The starting design was an antibody Fv, made of heavy-chain (HC) and light-chain (LC) variable domains, directed at a CBM-cenC domain-containing protein from Hymenobacter. It had no well-defined position on that target. All structures and binding effects described here came from computation, and none was measured in the laboratory.

Target sequence: MKNFLWVAALIGLAACSSSDEKKVDANTLTSTSFEEIAGWGVDMGTLSRERAHTGVYALKVDNAHDFSLTYDVVVGQVSPRKIKKINVHGWVFLPSTNTNAILGLQVTDPSQDNKAIWGDGIKMDEAVKDYNKWVEVSKDMEMPAELAPTHHLKMYLWRAGAIDPVYADDLSIQVIE

Starting design: VH: EVQLQQSGPELVQPGASVKISCKTSGYLFPNAIIHWVKQSHGKSLEWIGGIRLDTGETSYKQSFKDKATLTVDKSSSTAYMELNSLTSEDSAVYYCATTKFEYWGQGTLVTVSA VL: DILLTQSPAILSVSPGERVSFSCRASQSVDQKLHWFQQRINGSPRLLIEYIVIKASGIPSRFSGSGSGTDFTLTINSVESEDIADYYCQQTKSLPYTFGSGTKLEIK

In silico complex, binder last:
Amino acid sequence: MKNFLWVAALIGLAACSSSDEKKVDANTLTSTSFEEIAGWGVDMGTLSRERAHTGVYALKVDNAHDFSLTYDVVVGQVSPRKIKKINVHGWVFLPSTNTNAILGLQVTDPSQDNKAIWGDGIKMDEAVKDYNKWVEVSKDMEMPAELAPTHHLKMYLWRAGAIDPVYADDLSIQVIE
Amino acid sequence: EVQLQQSGPELVQPGASVKISCKTSGYLFPNAIIHWVKQSHGKSLEWIGGIRLDTGETSYKQSFKDKATLTVDKSSSTAYMELNSLTSEDSAVYYCATTKFEYWGQGTLVTVSA
Amino acid sequence: DILLTQSPAILSVSPGERVSFSCRASQSVDQKLHWFQQRINGSPRLLIEYIVIKASGIPSRFSGSGSGTDFTLTINSVESEDIADYYCQQTKSLPYTFGSGTKLEIK
Repeated sequence: MKNFLWVAALIGLAACSSSDEKKVDANTLTSTSFEEIAGWGVDMGTLSRERAHTGVYALKVDNAHDFSLTYDVVVGQVSPRKIKKINVHGWVFLPSTNTNAILGLQVTDPSQDNKAIWGDGIKMDEAVKDYNKWVEVSKDMEMPAELAPTHHLKMYLWRAGAIDPVYADDLSIQVIE
Repeated sequence: EVQLQQSGPELVQPGASVKISCKTSGYLFPNAIIHWVKQSHGKSLEWIGGIRLDTGETSYKQSFKDKATLTVDKSSSTAYMELNSLTSEDSAVYYCATTKFEYWGQGTLVTVSA
Repeated sequence: DILLTQSPAILSVSPGERVSFSCRASQSVDQKLHWFQQRINGSPRLLIEYIVIKASGIPSRFSGSGSGTDFTLTINSVESEDIADYYCQQTKSLPYTFGSGTKLEIK
């Protein structure tokens, strides 16, 4: 029937908008298996081949690296509307119970010397109950009321005093309000 | 969940020693640290030192190196702090706390009689 | 040793008011700045870790901010149960140190 072709064509045509440059969900700020790292930078030594949930690469933090590659975007460049709530989702691997690592998020204000004005995170000592395997984690986070288009939203895997290495893969941030 | 149960209050004479216990229950990382913290009357918190439960490895604030001795009994998951050569300046509440200071004992009051 | 200076020593507010606690470090503590609440006759309670991260079970009215050497704990709408002493702590360098504290009072 023409309706099925229309649905498929409309999905494809909506994804063909050159202003969005993507076939992915318009509410996705980032979604990566770390086979591509657009939007992520610094400390390339934290991109590991030792284990991965999907593909070849995952993030790793250990005694040599307190912070992983960091997702860092200017809010106004990735969203035309004020973001009120996001979902953070990913997969993490803890070899043992020796961790207090955090999948951390921060908002910083460059006009105030990059002051951290908001933070949240998925704390692995709370979210992870199974070890030596990949574990799916997810959390909805409310954005600060003072979030402005010039602010930076950052996400990273953070060792935070964990003793064993910690891995993360298949990370995403979705706008949900 | 995690609980730290400290030994009861101590009333002692100058020059004596006391040994305070901190028994942990609930789940802790195998390499958890027990920190010890002093709070004198009307004053802030002062870190004394810490000990790893699995190895007995210690660290101390310099001013406490000759005052406090931290030990651990691995089999009972109990950390100890011994304070020696007590003076009135040692009168305080002493706390134990976990690795990230996320769980605290109830405190042990030590009173050194003049 | 890293000195943490808290100001003011006492904050007196009415219920429902916004209050902010200041902590200044004598040198950079990176992200390793934490906040504790201590009610009268109670043990310290972790509120905020790593400048901005709320500990488990901490109400949404509490928040942290800061960078470099200047840090702030904020209660957006004070409740009577928030009457306590508040301390900042650094865990960047041994010995770990606490601030002098700020007492929150209700008018």

Residues are numbered sequentially along each chain, without an antibody numbering scheme, and those lacking an HC or LC label belong to the target. Each variant was made from, and compared with, the best design so far, called the template.

The first variant combined HC Phe29 to Leu, in CDR-H1, with HC Lys100 to Ser, in CDR-H3, and was predicted to impair binding. One mutation replaced an aromatic ring with a smaller hydrophobic group, and the other removed a long, positively charged side chain. Neither design settled reliably on the target, so no contact could explain the difference, and the pair was discarded.

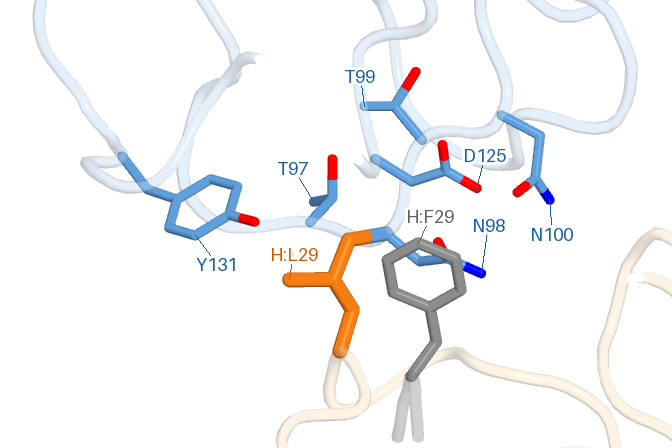
HC Phe29 to Leu near target Thr97, Asn98, Thr99 and Asp125, with the old side chain in gray, the new one in orange and target residues in blue. In every panel, a dashed line is a polar contact in that particular model; the text goes by what most predictions agree on, which may be fewer bonds.

With LC Lys54 to Phe, in CDR-L2, computed binding went down. A flexible, charged residue that is comfortable in water had become a hydrophobic ring, which generally pays off only when it can be buried. The placement remained uncertain, however, leaving the cause unknown. LC Lys54 was kept.

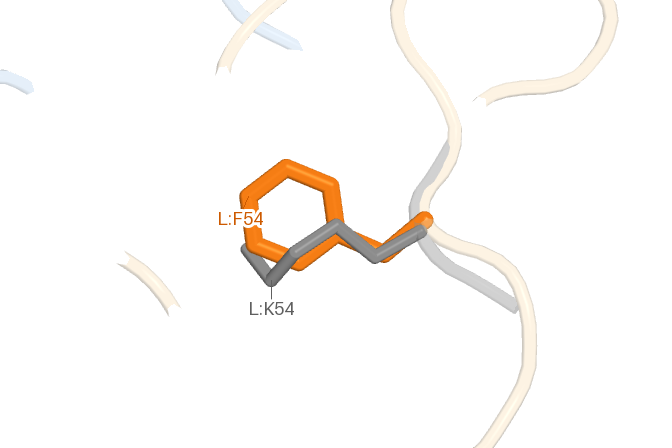
LC Lys54 to Phe, with no target residue close enough to be drawn.

HC Lys100 to Thr, made on its own, was predicted to weaken binding. Both substitutions at this position had now traded lysine for a short, neutral alcohol, hinting that its length or charge was useful. That inference was tentative, because the serine had come with a second mutation and none of these designs had a dependable pose.

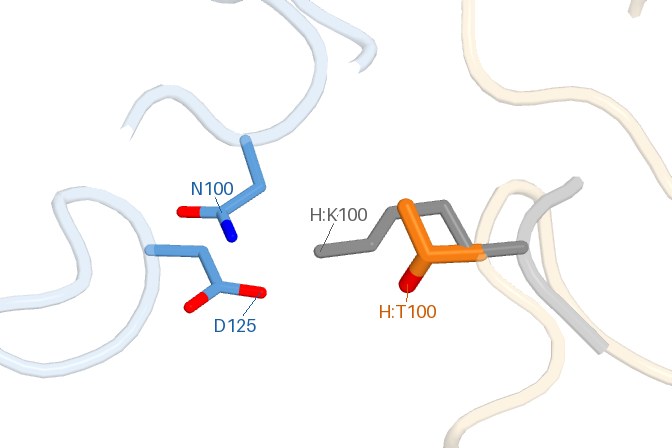
HC Lys100 to Thr beside target Asn100 and Asp125.

LC Val52 to Ile, in CDR-L2, lowered computed binding. The mutation was conservative, adding one carbon to a side chain that remained branched and hydrophobic. With no trustworthy interface before or after, the result had no structural explanation, and the starting design remained the template.

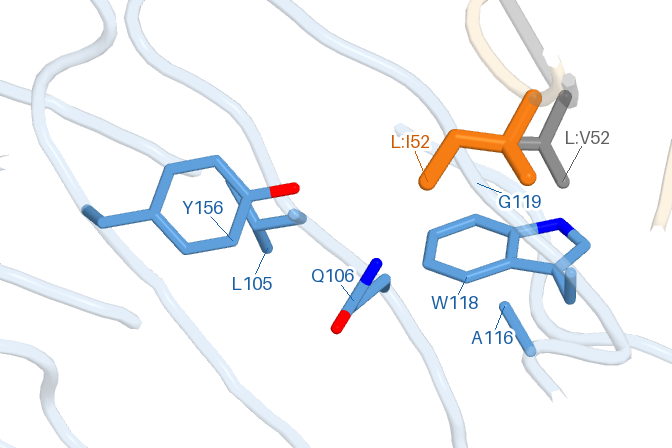
LC Val52 to Ile near target Gln106, Ala116, Trp118 and Gly119.

HC Leu28 to Arg, in CDR-H1, was predicted to improve binding. The Fv now took up a defined position, in which the arginine lay against Asp125, a helical residue of the target, and formed a hydrogen bond to its backbone. Leucine has no side-chain hydrogen-bond donor, whereas arginine carries several at the end of a long arm, which probably suited this polar patch.

The pose also showed what the light chain was doing. LC Tyr50, LC Val52 and LC Ile53 rested on the target's strands, while LC Glu49 and LC Lys54 engaged Lys123. This variant became the template.

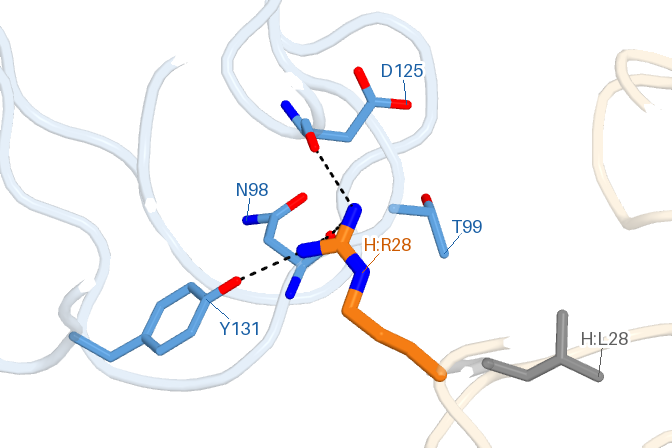
HC Leu28 to Arg among target Asn98, Thr99, Asp125 and Tyr131.

Computed binding fell sharply with LC Ile53 to Ala, in CDR-L2. The isoleucine had packed against the indole ring of Trp158, and the variant no longer had a reliable pose. Alanine's single methyl group was presumably too short to maintain that hydrophobic contact, so the isoleucine stayed.

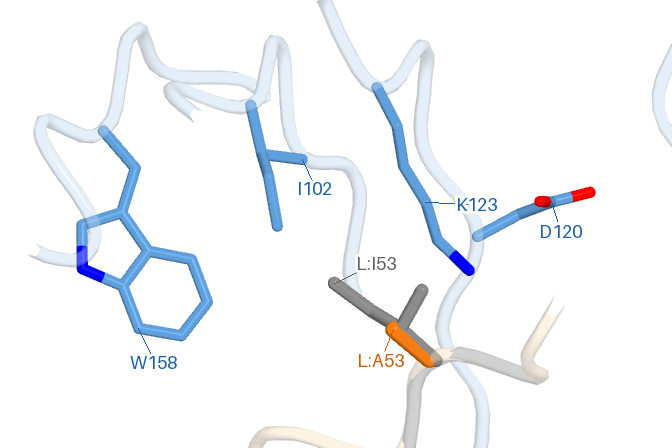
LC Ile53 to Ala, with the variant laid onto the template's pose near target Ile102, Asp120, Lys123 and Trp158.

The next variant paired HC Arg28 to Thr with LC Val52 to Asn and was predicted to impair binding severely. In the template, the arginine had held Asp125, and the valine had nestled against Ala116, Trp118 and Gly119. The variant lost its defined position altogether. Threonine has much less reach than arginine, and asparagine brings a polar amide to a largely nonpolar site. Either could have been responsible, and neither was retained.

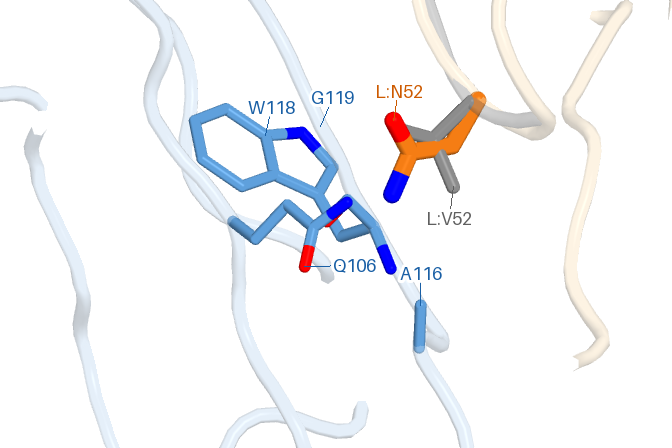
LC Val52 to Asn, with the variant laid onto the template's pose near target Gln106, Ala116, Trp118 and Gly119.

LC Val52 to Leu, with HC Arg28 left in place, caused a large drop in computed binding. The valine's packing on Ala116, Trp118 and Gly119 gave way to an uncertain placement, even though leucine is also hydrophobic. Alanine and glycine leave the target's backbone close to the surface, so there may have been little room for a longer side chain. A close fit to valine would also be consistent with the isoleucine and asparagine variants, although those were less direct tests.

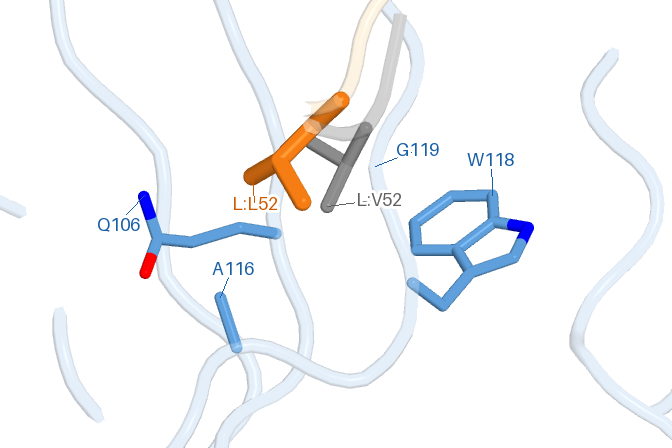
LC Val52 to Leu against target Gln106, Ala116, Trp118 and Gly119.

Together, LC Glu49 to Met and LC Lys54 to Ile were predicted to make binding much weaker. The glutamate, a framework residue just before CDR-L2, had formed a salt bridge with Lys123, and the backbone of LC Lys54 had hydrogen-bonded to the same residue. No dependable pose survived. Methionine cannot form a salt bridge, while isoleucine keeps its backbone groups but might alter the loop's shape. Their separate effects were unknown, and the template stood.

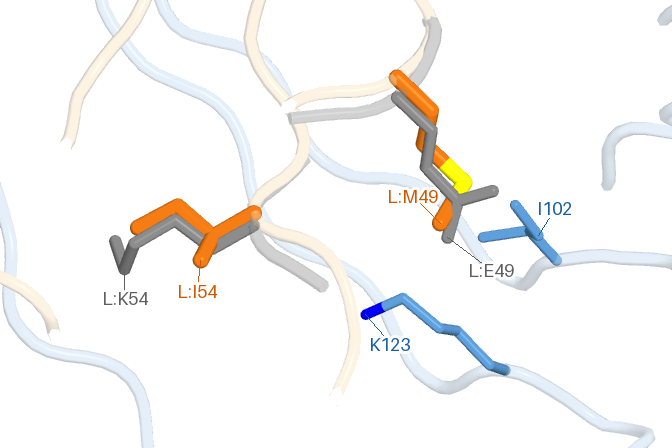
LC Glu49 to Met and LC Lys54 to Ile near target Ile102 and Lys123.

With LC Tyr50 to Leu, in CDR-L2, computed binding went up substantially. The tyrosine had packed against Ile102, Trp158 and Ala160 and hydrogen-bonded to the backbone of Ala160. Leucine kept Trp158 but otherwise touched different partners, Phe67 and Tyr156. Its compact, branched side chain may have fitted among these three aromatic rings better than a long, flat one could.

The rest of the interface shifted too. The backbone of HC Asn31 gained a hydrogen bond to Asn98, HC Thr99 met Gly161, and LC Lys32 replaced LC Gln31 against Phe67. LC Ile53 left Trp158, and LC Glu49 lost its salt bridge to Lys123, so neither contact was indispensable in the new arrangement. The leucine was carried forward alongside HC Arg28.

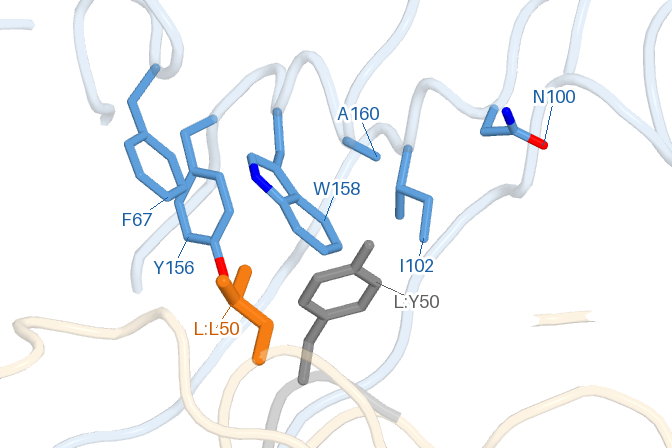
LC Tyr50 to Leu among target Phe67, Ile102, Tyr156, Trp158 and Ala160.

HC Phe29 to Arg and HC Pro30 to Arg, introduced together in CDR-H1, were predicted to strengthen binding. Neither original residue had made a lasting contact with the target. HC Arg29 now packed against the loop residues Asn98 and Thr99, and the backbone of HC Arg30 hydrogen-bonded to Asn98, as that of HC Asn31 had done before. Next door, HC Arg28 gained a hydrogen bond to the backbone of the target's Thr99 and regained its packing on Asp125.

Arginine plausibly suited this polar loop better than phenylalanine did, and removing proline may have freed the backbone to approach it. The gain could not be divided between the mutations, and both entered the template.

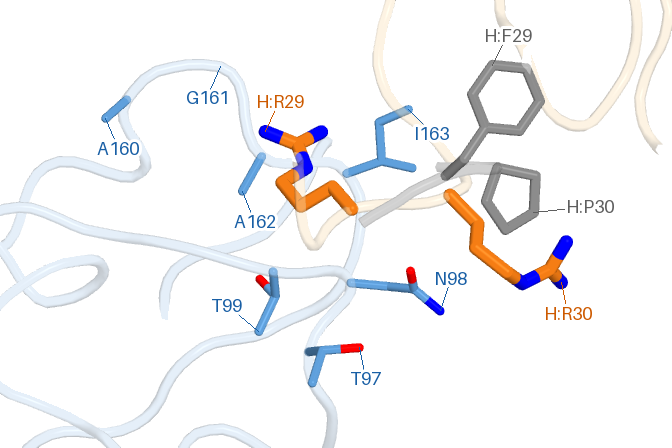
HC Phe29 to Arg and HC Pro30 to Arg, with the old binder laid onto the new pose near target Thr97, Asn98, Thr99 and Ile163.

A variant carrying LC Glu49 to Ser and LC Leu50 to Pro showed a steep fall in computed binding. The glutamate had by now been packing on Trp158, and the leucine on Phe67, Tyr156 and Trp158. Without them, the Fv could not be placed with confidence. Serine offers little surface for packing, and proline both shortens the side chain's reach and constrains the backbone, so either might have disturbed the aromatic site. Both were discarded.

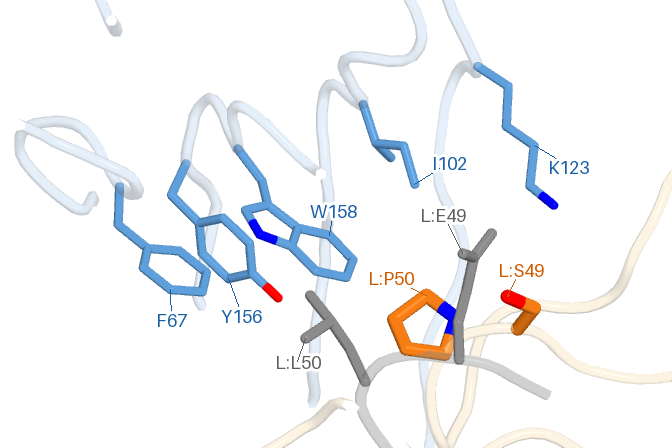
LC Leu50 to Pro and LC Glu49 to Ser near target Phe67, Lys123, Tyr156 and Trp158.

HC Arg28 to Lys, combined with LC Leu50 to Phe, was predicted to impair binding greatly. The arginine had packed against Thr97, Asp125 and Tyr131 while hydrogen-bonding to Tyr131 and the backbone of the target's Thr99. Lysine made no persistent contact despite having the same charge, suggesting that arginine's broad guanidinium group mattered. The phenylalanine touched Ile102 and Trp158, much as tyrosine once had, and missed Phe67 and Tyr156.

Elsewhere, new salt bridges joined HC Arg30 to Asp164 and HC Lys100 to Asp125, but HC Arg29 and HC Asn31 lost contacts with Asn98, and HC Arg52 left Ile163. The added charge pairs evidently did not compensate. Neither mutation could be blamed alone, and the template was unchanged.

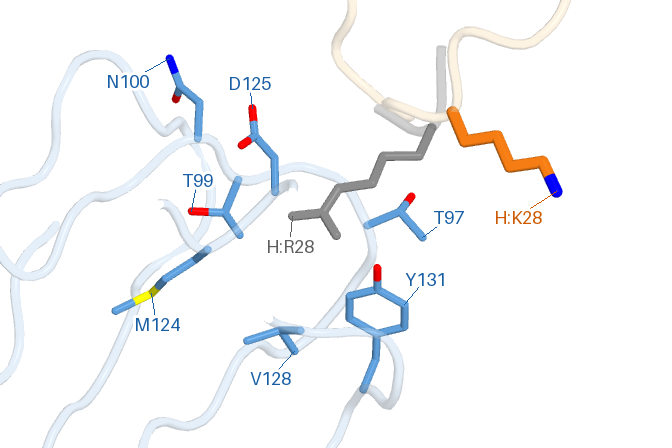
HC Arg28 to Lys among target Thr97, Thr99, Asp125 and Tyr131.

When LC Leu50 to Tyr restored the original residue, computed binding went down markedly. The ring returned to Ile102, Trp158 and Ala160, giving up leucine's contacts with Phe67 and Tyr156. The effect reached the heavy chain, where HC Arg28 lost both hydrogen bonds and its packing on Asp125, although HC Arg29 gained a salt bridge to Asp125 and HC Arg30 a hydrogen bond to Ser96. Leucine had thus outperformed tyrosine in two backgrounds, suggesting that this position helped set how the whole Fv sat. It was kept.

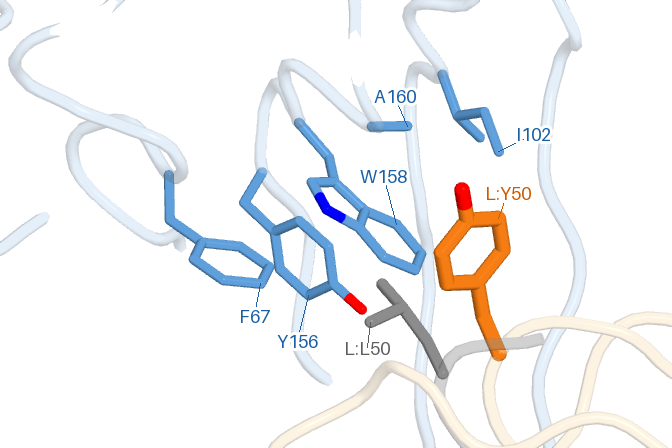
LC Leu50 to Tyr among target Phe67, Ile102, Tyr156, Trp158 and Ala160.

The best design overall therefore carried HC Leu28 to Arg, HC Phe29 to Arg, HC Pro30 to Arg and LC Tyr50 to Leu. It had a confidently modelled interface and was predicted to bind far better than the starting design.

Final design: VH: EVQLQQSGPELVQPGASVKISCKTSGYRRRNAIIHWVKQSHGKSLEWIGGIRLDTGETSYKQSFKDKATLTVDKSSSTAYMELNSLTSEDSAVYYCATTKFEYWGQGTLVTVSA VL: DILLTQSPAILSVSPGERVSFSCRASQSVDQKLHWFQQRINGSPRLLIELIVIKASGIPSRFSGSGSGTDFTLTINSVESEDIADYYCQQTKSLPYTFGSGTKLEIK

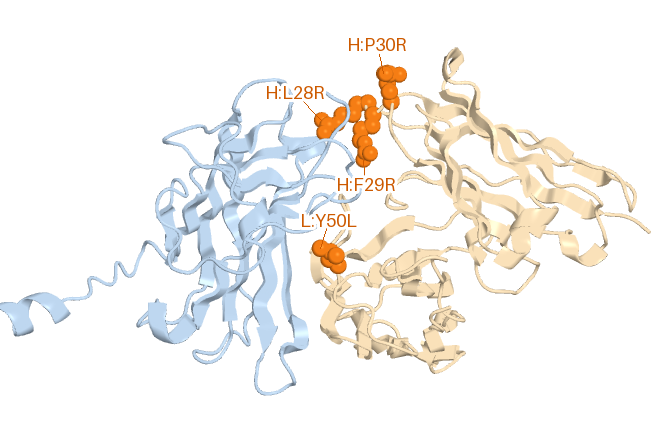
The final complex, with the target in pale blue, the binder in pale orange and the side chains that differ from the start as orange spheres.

Against this target, the predictions favored a closely fitted hydrophobic contact paired with a polar one. On the strands, they favored leucine at LC 50, against Phe67, Tyr156 and Trp158, and the small, branched valine at LC 52, over Ala116, Trp118 and Gly119. Isoleucine at LC 53, which finally rested on Asp120, was preferred to alanine when tested in the earlier pose. At the polar site, they favored arginine at HC 28, reaching the target's Thr99, Asp125 and Tyr131, with the arginine pair at HC 29 and 30 along Asn98 and Thr99. Supporting contacts included LC Glu49 on Trp158, LC Lys54 on Lys123, HC Lys100 on Ala160 and an untested salt bridge from LC Lys32 to Asp66.

The predictions argued against an aromatic ring at LC 50, a larger side chain at LC 52, and trimming LC Ile53 or HC Lys100. Hydrophobic replacements for LC Lys54 also fared poorly, as did proline at LC 50 and substitutes for LC Glu49 or HC Arg28, though most of these were seen only in combination. Extra salt bridges did not rescue computed binding when the fit at the two main sites was lost.